# Substitutions in a minibinder against a siderophore-interacting protein

The starting design is a helical minibinder of 86 residues, modelled against a siderophore-interacting protein from Actinomycetes. All structures and outcomes described here are computational predictions, untested by experiment.

Target sequence: MSELPRLMPTDPEMFRATVLSSTRVSASFQRVTLDGPGLDGFAWQGHDHWFRFFVPATPGAALVLPEVEGRSWWQAYLAIDEARRPHCSNYTVADLRRAGGRDTATEIDVDVVLHADETGQLAGRVARWAVAATPGTPVALLDQGPMFDPPADTRRVH

Starting binder: GFFDDADRYRALIASILDDDDDDLEDALRALARLFVSIDNDPDLSRDEKRALYGAILNAVDDIVAAFDDEDAFDIFFAYFRELRRR

Here is the predicted structure of the unmutated complex.
């Protein structure tokens, strides 16, 4: 068997943000818009740019984020006391807006799929959070970058 | 894009995760193929594709949790990148 290369970022950056709005855009999708100065430096790397999305488990809860001292983000996440642990799921950047030509993101859209489980209840902790999310709620994005290598020489990354 | 196509992809993701006979690599390979199929599907809107990419990535996390194997993402991306080279 050949050795698998390490393809995931080893030191991904955490960006803190706040909910600007949460809007049902169809029967199956909720769009959460994020803003705030914590998005400085978050750059859109293409349609396959993805991140791990941390949201408070209960309304009004402080957002406790993993401390990655000498361990993977996953182990750091599981080390958070369960009573304080945020919900975490993976999403892609749906849209990113910048203010007046600056490199600082003004807003990021996240499209959350809404799907019922076998009991007829909305599946997924982040999806249930998203439907109820209110402006001002703290959130965080652990940036994972793009999934694709851009083709060389003939394509621009937007 | 009508979300009927997205519902089919969500069902396929669930089927991959629920197959008791799949080993780790078979499940990750199936998810990688499904990702490529979603990316290439001309009937999906850009918004639908972005949402389904997230669903696939969440399925990989479920495999990490089930197998306690942090290498699952590296395995998934290795398969995915091989499929793209074709």
């Amino acid at each position: 068997m050949s050795e698998l290369p390490r393809l995931m970022p080893t030191d991904p950056e955490m960006f803190r943000a706040t909910v600007l709005s949460s809007t049902r855009v169809s029967a199956s999708f909720q769009r959460v818009t994020l803003d705030g100065p914590g998005l400085d430096g978050f750059a859109w790397q293409g349609h396959d740019h993805w991140f791990r999305f941390f949201v408070p488990a209960t309304p009004g809860a402080a957002l406790v984020l993993p401390e990655v001292e000498g361990r993977s983000w996953w182990q750091a996440y599981l080390a958070i006391d369960e009573a304080r642990r945020p919900h975490c799921s993976n999403y892609t950047v749906a849209d990113l807006r910048r203010a007046g030509g600056r490199d600082t993101a003004t807003e990021i859209d996240v499209d959350v799929v809404l799907h019922a489980d076998e009991t007829g209840q909305l599946a997924g902790r982040v999806a249930r959070w998203a439907v109820a999310a209110t402006p001002g709620t703290p959130v965080a994005l652990l940036d994972q970058g793009p999934m694709f290598d851009p083709p060389a020489d003939t394509r621009r990354v937007h | 894009g009508f979300f009927d196509d997205a519902d089919r992809y969500r069902a396929l993701i669930a089927s991959i995760l629920d197959d008791d006979d799949d080993d780790l690599e078979d499940a990750l390979r199936a998810l990688a193929r499904l990702f490529v199929s979603i990316d290439n599907d001309p009937d999906l809107s850009r918004d639908e594709k972005r949402a389904l990419y997230g669903a696939i990535l969440n399925a990989v996390d479920d495999i990490v949790a089930a197998f306690d194997d942090e290498d699952a993402f590296d395995i998934f991306f290795a398969y995915f990148r091989e499929l793209r080279r074709r």

The binder engages mainly through its third and fourth helices. Helix 3 lies across the target's strands, with Leu57 against target Trp50, and Asn58 and Asp61 hydrogen-bonding to target Asn90. Helix 4 meets the target's N-terminal loop and the loop bearing Met147 and Phe148. Each variant is built on, and compared with, the best design so far, called the current lead.

## 1. Position 55

The first substitution is alanine 55 to glutamate, at a helix 3 position with no consistent target contact. It is probably neutral for predicted binding, and the lead stands. The glutamate only grazes target Val113 and His115, suggesting a peripheral position.

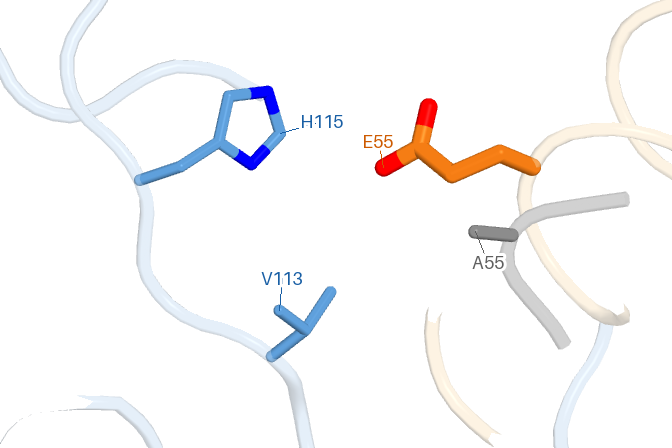
Alanine 55 to glutamate beside target Val113 and His115, with the old side chain gray, the new one orange and target residues blue. Throughout, dashed lines are the polar contacts of just the one model drawn; the text goes by what most predictions agree on, which may be fewer bonds.

## 2. Position 64

This variant changes valine 64 to alanine, shortening a helix 3 side chain that rests on target Trp74. In the model it looks like an improvement, and it becomes the current lead. Ala64 makes no regular contact, while binder Asp74 gains packing on target Met8. A smaller residue may let the helices settle better, though the local contacts do not explain the gain.

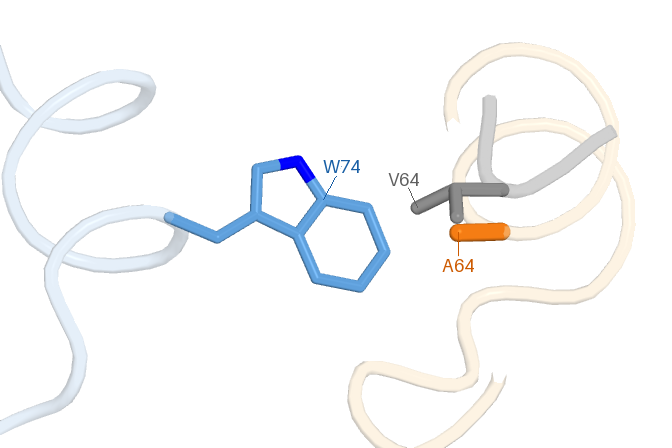
Valine 64 to alanine, with target Trp74.

## 3. Positions 10, 51 and 74

Three substitutions come together: arginine 10 to threonine, alanine 51 to valine and aspartate 74 to methionine. Arg10 brushes target Val113 and His115, and Ala51 packs against target Phe29 and Val113. Asp74 forms a salt bridge with target Arg6 and hydrogen bonds to the backbone of Leu7 and Met8.

The combination is predicted to weaken binding and is dropped. No reliable binding arrangement emerges. Methionine cannot reproduce the aspartate's polar bonds, and valine may crowd the strands, but neither effect is isolated.

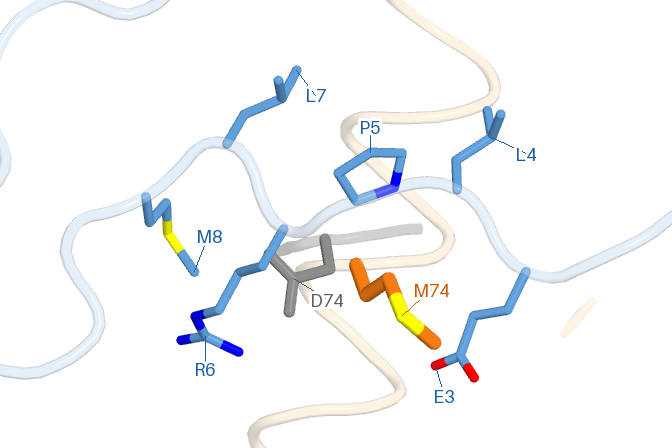
Aspartate 74 to methionine, with target Arg6, Leu7 and Met8.

## 4. Positions 10, 73 and 77

This variant combines arginine 10 to glutamine, phenylalanine 73 to aspartate and phenylalanine 77 to tyrosine. Arg10 lies at the interface edge, whereas both helix 4 phenylalanines contact target Met8 and Trp50. Phe73 also reaches target Arg52, and Phe77 target Leu7 and Met147.

The result is probably a worse binder by prediction, and is discarded. The binder shifts, Gln10 rests on target His115, and Tyr77 hydrogen-bonds to the backbone of target Met147. Neither Asp73 nor Tyr77 packs on target Trp50, suggesting that polar groups suit this greasy patch poorly.

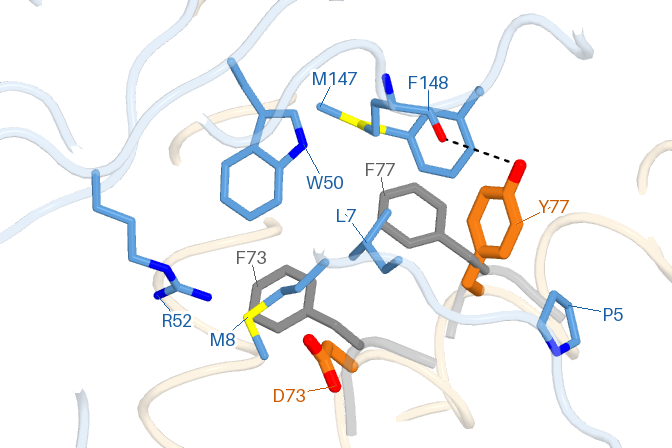
Phenylalanine 77 to tyrosine and phenylalanine 73 to aspartate, with target Met8, Trp50 and Met147.

## 5. Positions 73 and 78

Helix 4 receives phenylalanine 73 to methionine and alanine 78 to glutamine. Phe73 sits against target Met8, Trp50 and Arg52, while Ala78 just reaches target Leu7.

The computed result looks like a step forward and becomes the current lead. Met73 keeps the packing on target Met8 and Trp50 but leaves Arg52, and Gln78 extends to target Leu4 and Pro5. The benefit could come from a flexible hydrophobic side chain, from wider coverage of the N-terminal loop, or from both.

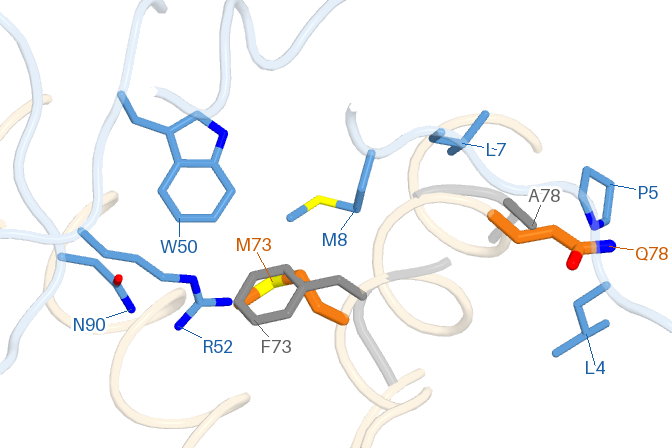
Phenylalanine 73 to methionine and alanine 78 to glutamine, with target Leu4, Pro5, Met8 and Trp50.

## 6. Positions 77 and 81

The substitutions are phenylalanine 77 to leucine and arginine 81 to alanine. Both original residues touch target Leu7, and Phe77 also contacts target Met8, Trp50 and Met147.

The pair has no appreciable effect on predicted binding and is not retained. Leu77 keeps only target Leu7 and Met8, and Ala81 loses contact. Binder Leu57 regains packing on target Met147, which may compensate.

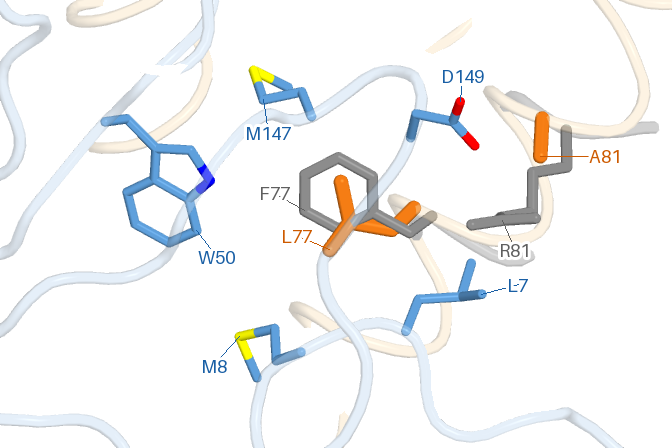
Phenylalanine 77 to leucine and arginine 81 to alanine, with target Leu7, Met8, Trp50 and Met147.

## 7. Positions 71 and 84

Two helix 4 charges are removed by aspartate 71 to asparagine and arginine 84 to glutamine. Asp71 pairs with target Arg6, and Arg84 lies against target Phe148.

The modelled change is probably neutral, leaving the lead in place. The salt bridge disappears and Gln84 only skims target Phe148, so both interactions appear dispensable.

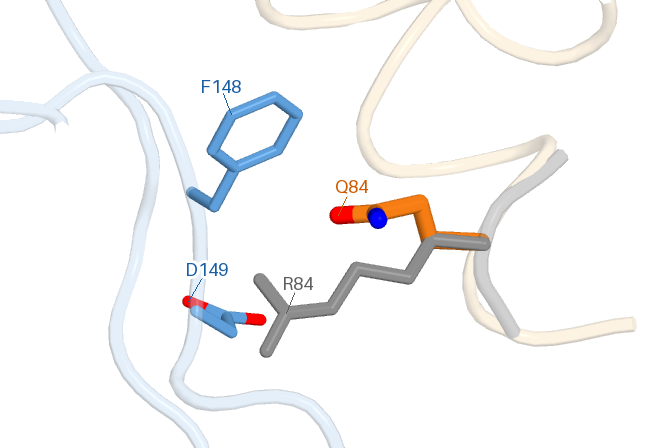
Arginine 84 to glutamine, with target Phe148 and Asp149.

## 8. Positions 70 and 81

This variant pairs glutamate 70 to leucine with arginine 81 to leucine. Glu70, in the loop before helix 4, hydrogen-bonds to target Ser72 and packs against Trp74 and Gln75. Arg81 rests on target Leu7.

In the prediction this looks like a step backward, and it is set aside. Both leucines touch the same target residues as their predecessors, but the hydrogen bond to Ser72 is gone. That loss is a plausible, though unisolated, cause.

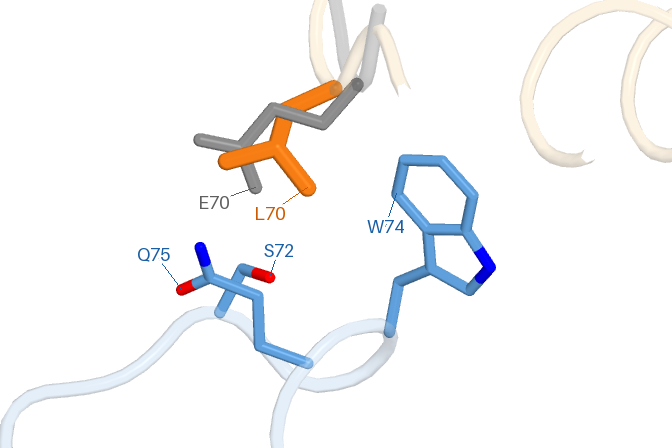
Glutamate 70 to leucine, with target Ser72, Trp74 and Gln75.

## 9. Positions 73 and 78

The substitutions are methionine 73 to tryptophan and glutamine 78 to alanine. Met73 packs against target Met8 and Trp50, and Gln78 against target Leu4 and Pro5.

Together they weaken predicted binding and are dropped. Trp73 reaches target Arg52, as phenylalanine did, while Ala78 retains only a glancing contact with target Leu7. This agrees with variant 5, but again does not separate aromatic bulk at 73 from lost reach at 78.

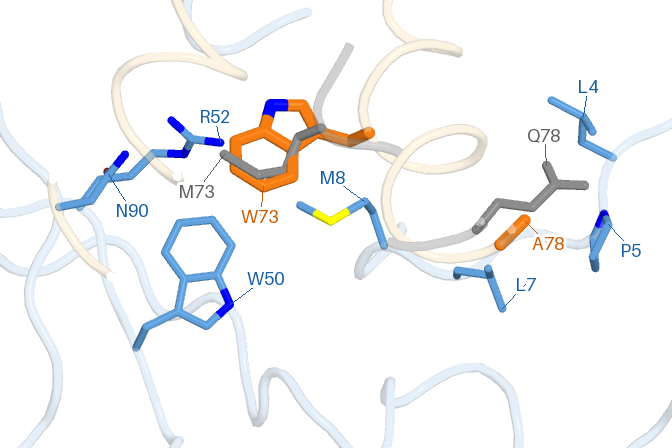
Methionine 73 to tryptophan and glutamine 78 to alanine, with target Leu4, Pro5, Trp50 and Arg52.

## 10. Positions 2 and 68

Phenylalanine 2 to leucine and aspartate 68 to glutamate both alter loops. Phe2 has no lasting contact, and Asp68 grazes target Trp74. The pair is probably neutral in the model and is not kept. Neither position changes its contacts, as expected for conservative substitutions at the margins.

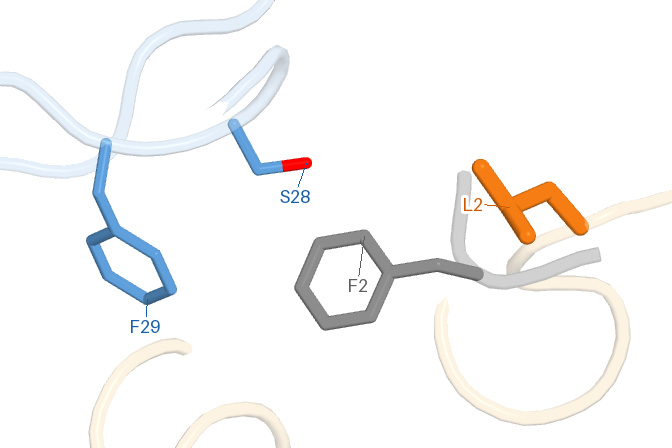
Phenylalanine 2 to leucine, with target Ser28 and Phe29.

## 11. Positions 46, 57 and 77

This variant carries arginine 46 to methionine, leucine 57 to alanine and phenylalanine 77 to tyrosine. Arg46 brushes target His47. Leu57 packs on target Trp50 and Asn90, and Phe77 on target Leu7, Met8, Trp50 and Met147.

The prediction looks like a large step backward, and the lead stands. Met46 settles on target His47, and Ala57 keeps the leucine's partners with a much smaller side chain. As in variant 4, the binder shifts and Tyr77 leaves target Trp50, bonding to the Met147 backbone. The hydroxyl may favor a poorer placement, perhaps compounded by thinner packing at 57.

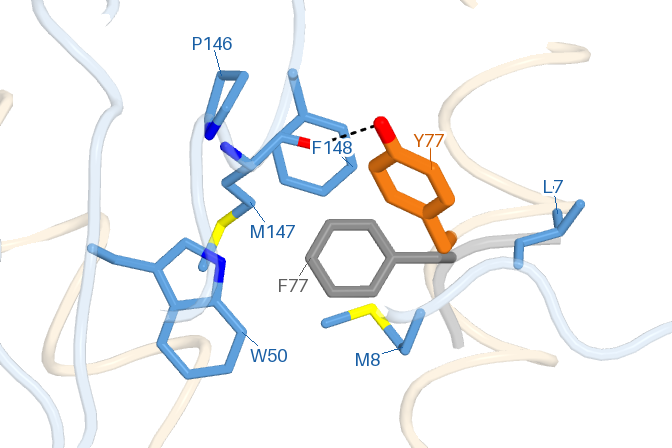
Phenylalanine 77 to tyrosine, with target Leu7, Trp50, Met147 and Phe148.

## 12. Positions 18, 35 and 47

The substitutions are aspartate 18 to arginine, phenylalanine 35 to arginine and aspartate 47 to isoleucine. Asp18 makes no regular contact, and Phe35, on helix 2, touches target Met147. Asp47, on helix 3, rests on target Phe29 near the like charge of target Asp111.

The set improves predicted binding and becomes the current lead. Arg35 keeps the Met147 contact and adds a salt bridge to target Asp48. Ile47 stays on target Phe29 without the repulsion, and Arg18 grazes target Glu118. All three may suit the target's acidic residues better, though their contributions cannot be separated.

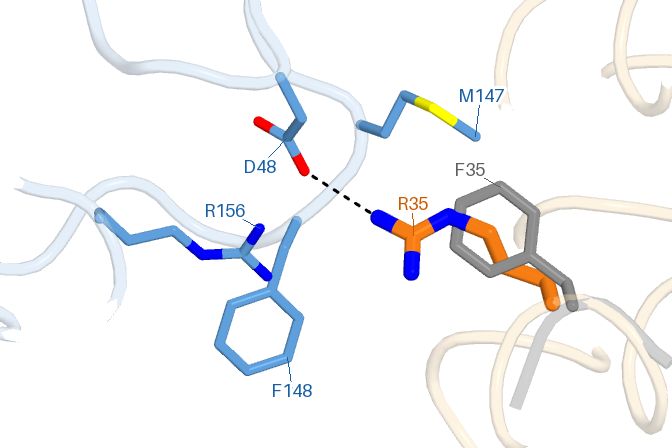
Phenylalanine 35 to arginine, with target Asp48, Met147 and Phe148.

## 13. Positions 35 and 57

This variant introduces arginine 35 to tryptophan and leucine 57 to tryptophan. Arg35 contacts target Asp48 and Met147, while Leu57 sits among target Trp50, Asn90 and Met147.

The result is probably a much worse binder by prediction, and is discarded. The model finds no dependable placement. Tryptophan cannot form the salt bridge at 35 and may be too large for the enclosed position 57.

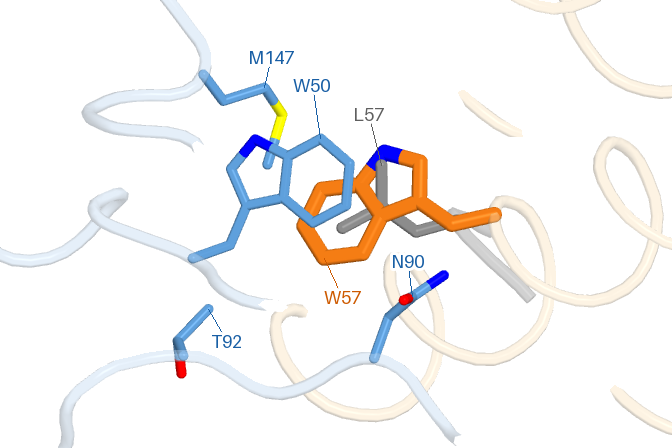
Leucine 57 to tryptophan, with target Trp50, Asn90 and Met147.

## 14. Positions 65 and 82

Alanine 65 to leucine, on helix 3, accompanies glutamate 82 to arginine, on helix 4. Neither original residue consistently touches the target in the current lead.

The modelled variant looks like an improvement and becomes the current lead. Leu65 packs against target Trp74 and Leu78, binder Ala64 now meets the same tryptophan, and binder Gln78 hydrogen-bonds to the backbone of target Pro5. Added hydrophobic packing is a likely explanation, although Arg82, still out of contact, could act indirectly.

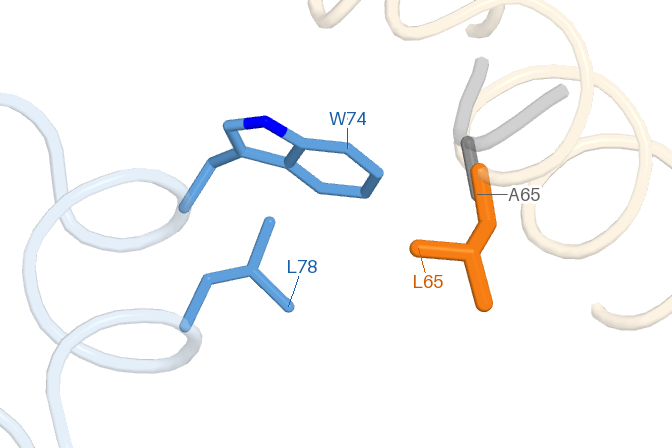
Alanine 65 to leucine, with target Trp74 and Leu78.

## 15. Positions 7 and 69

Aspartate 7 to glutamate and aspartate 69 to asparagine alter two residues without stable target contacts. They leave predicted binding essentially unchanged and are not retained. Glu7 brushes target His115, and Asn69 stays clear. Binder Ala64 and Leu65 lose their packing on target Trp74, so the contacts do not readily explain the tie.

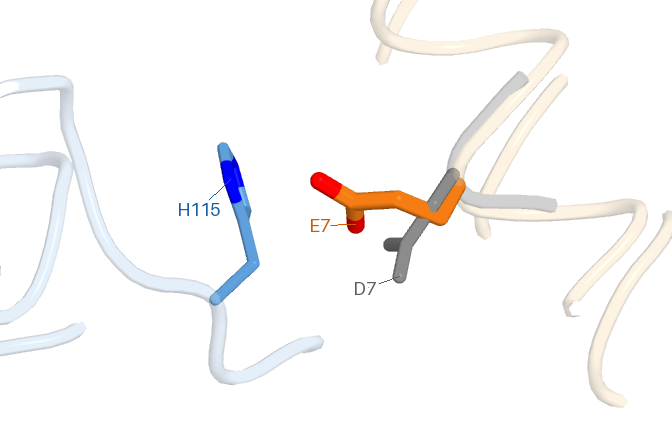
Aspartate 7 to glutamate, with target His115.

## 16. Positions 3, 70 and 74

This variant combines phenylalanine 3 to leucine, glutamate 70 to proline and aspartate 74 to tyrosine. Phe3 has no persistent contact. Glu70 hydrogen-bonds to target Ser72 and Gln75, and Asp74 to the backbone of target Leu7 and Met8.

Predicted binding is probably much worse, and the variant is dropped. Leu3 remains out of contact, Pro70 touches only target Trp74, and Tyr74 only target Arg6. Both sets of hydrogen bonds vanish, which, with variants 3 and 8, suggests that these carboxylates help anchor the binder.

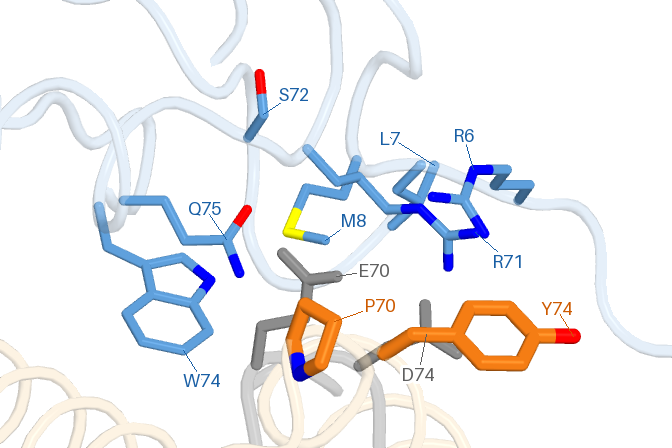
Aspartate 74 to tyrosine and glutamate 70 to proline, with target Arg6, Leu7, Met8, Ser72 and Gln75.

## 17. Positions 65 and 81

The substitutions are leucine 65 to isoleucine and arginine 81 to tyrosine. Leu65 covers target Trp74 and Leu78, while Arg81 touches target Leu7 and bonds to the Met147 backbone.

In the model this looks like an even exchange, and the lead stands. Ile65 loses contact, whereas Tyr81 spreads across target Pro5, Leu7, Phe148, Asp149 and Pro150, hydrogen-bonding to the Met147 and Asp149 backbones. A gain at one position may offset a loss at the other.

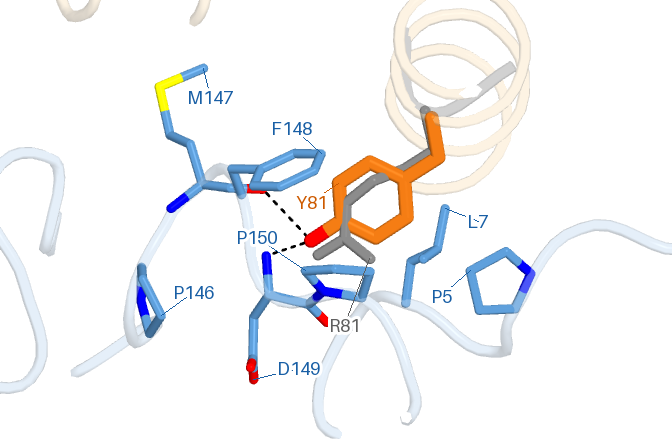
Arginine 81 to tyrosine, with target Pro5, Leu7 and Met147 through Pro150.

## 18. Positions 71, 78 and 85

Helix 4 receives aspartate 71 to glutamate, glutamine 78 to tyrosine and arginine 85 to proline. Asp71 pairs with target Arg6, Gln78 contacts target Leu4, Pro5 and Leu7, and Arg85 makes no regular contact.

The set has little effect on predicted binding and is not kept. Glu71 and Pro85 only skim target Arg6 and Phe148, respectively, while Tyr78 packs on target Leu4. The glutamine's hydrogen bond to the Pro5 backbone therefore seems nonessential.

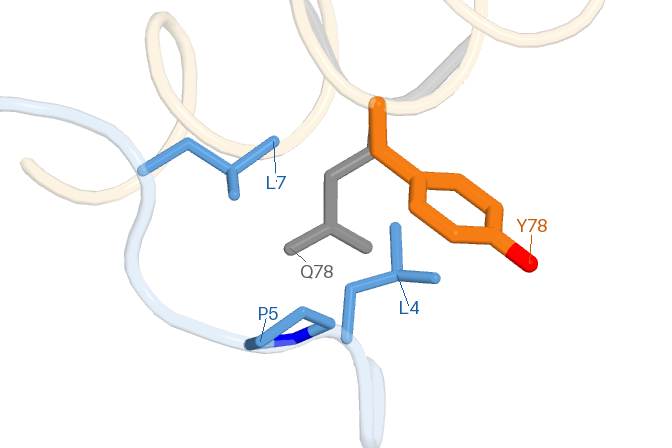
Glutamine 78 to tyrosine, with target Leu4, Pro5 and Leu7.

## The final design and what the target favors

The best design is variant 14, which also carries the substitutions of variants 2, 5 and 12. It is predicted to bind far better than the starting design, with a confidently modelled interface.

Final binder: GFFDDADRYRALIASILRDDDDDLEDALRALARLRVSIDNDPDLSRIEKRALYGAILNAVDDIALAFDDEDAMDIFFQYFRRLRRR

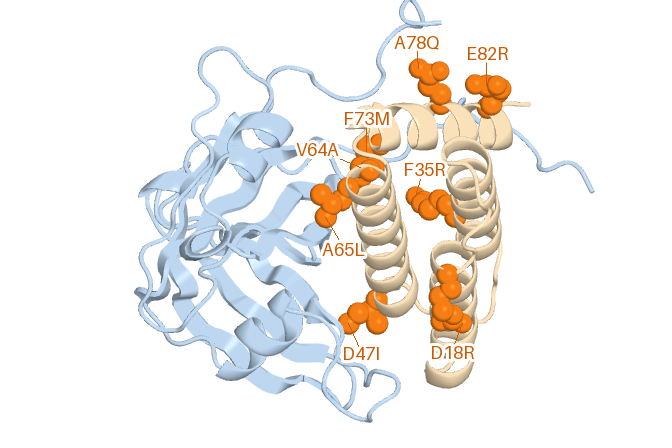
The final complex, with the target pale blue, the binder pale orange and side chains that differ from the start as orange spheres.

The predictions favor a hydrophobic center of binder Leu57, Met73 and Phe77 over target Trp50 and neighboring Met8 and Met147. Leucine is tolerated at 77. Near target Trp74, they favor alanine at binder position 64 and leucine at 65, while a side chain longer than alanine at 78 can reach target Leu4.

Around this center, the favored designs keep binder Glu70 bonded to target Ser72 and Gln75, and binder Asp74 to the N-terminal backbone. Binder Asn58 and Asp61 engage target Asn90 and Arg52, but are never varied. The predictions also favor arginine at 35 opposite target Asp48, and an uncharged residue at 47 beside target Asp111.

They disfavor variants that shrink or enlarge binder position 57, place aspartate or tryptophan at 73 or tyrosine at 77, or remove the carboxylates at 70 and 74. Because these substitutions all occur in combinations, each individual preference remains an inference.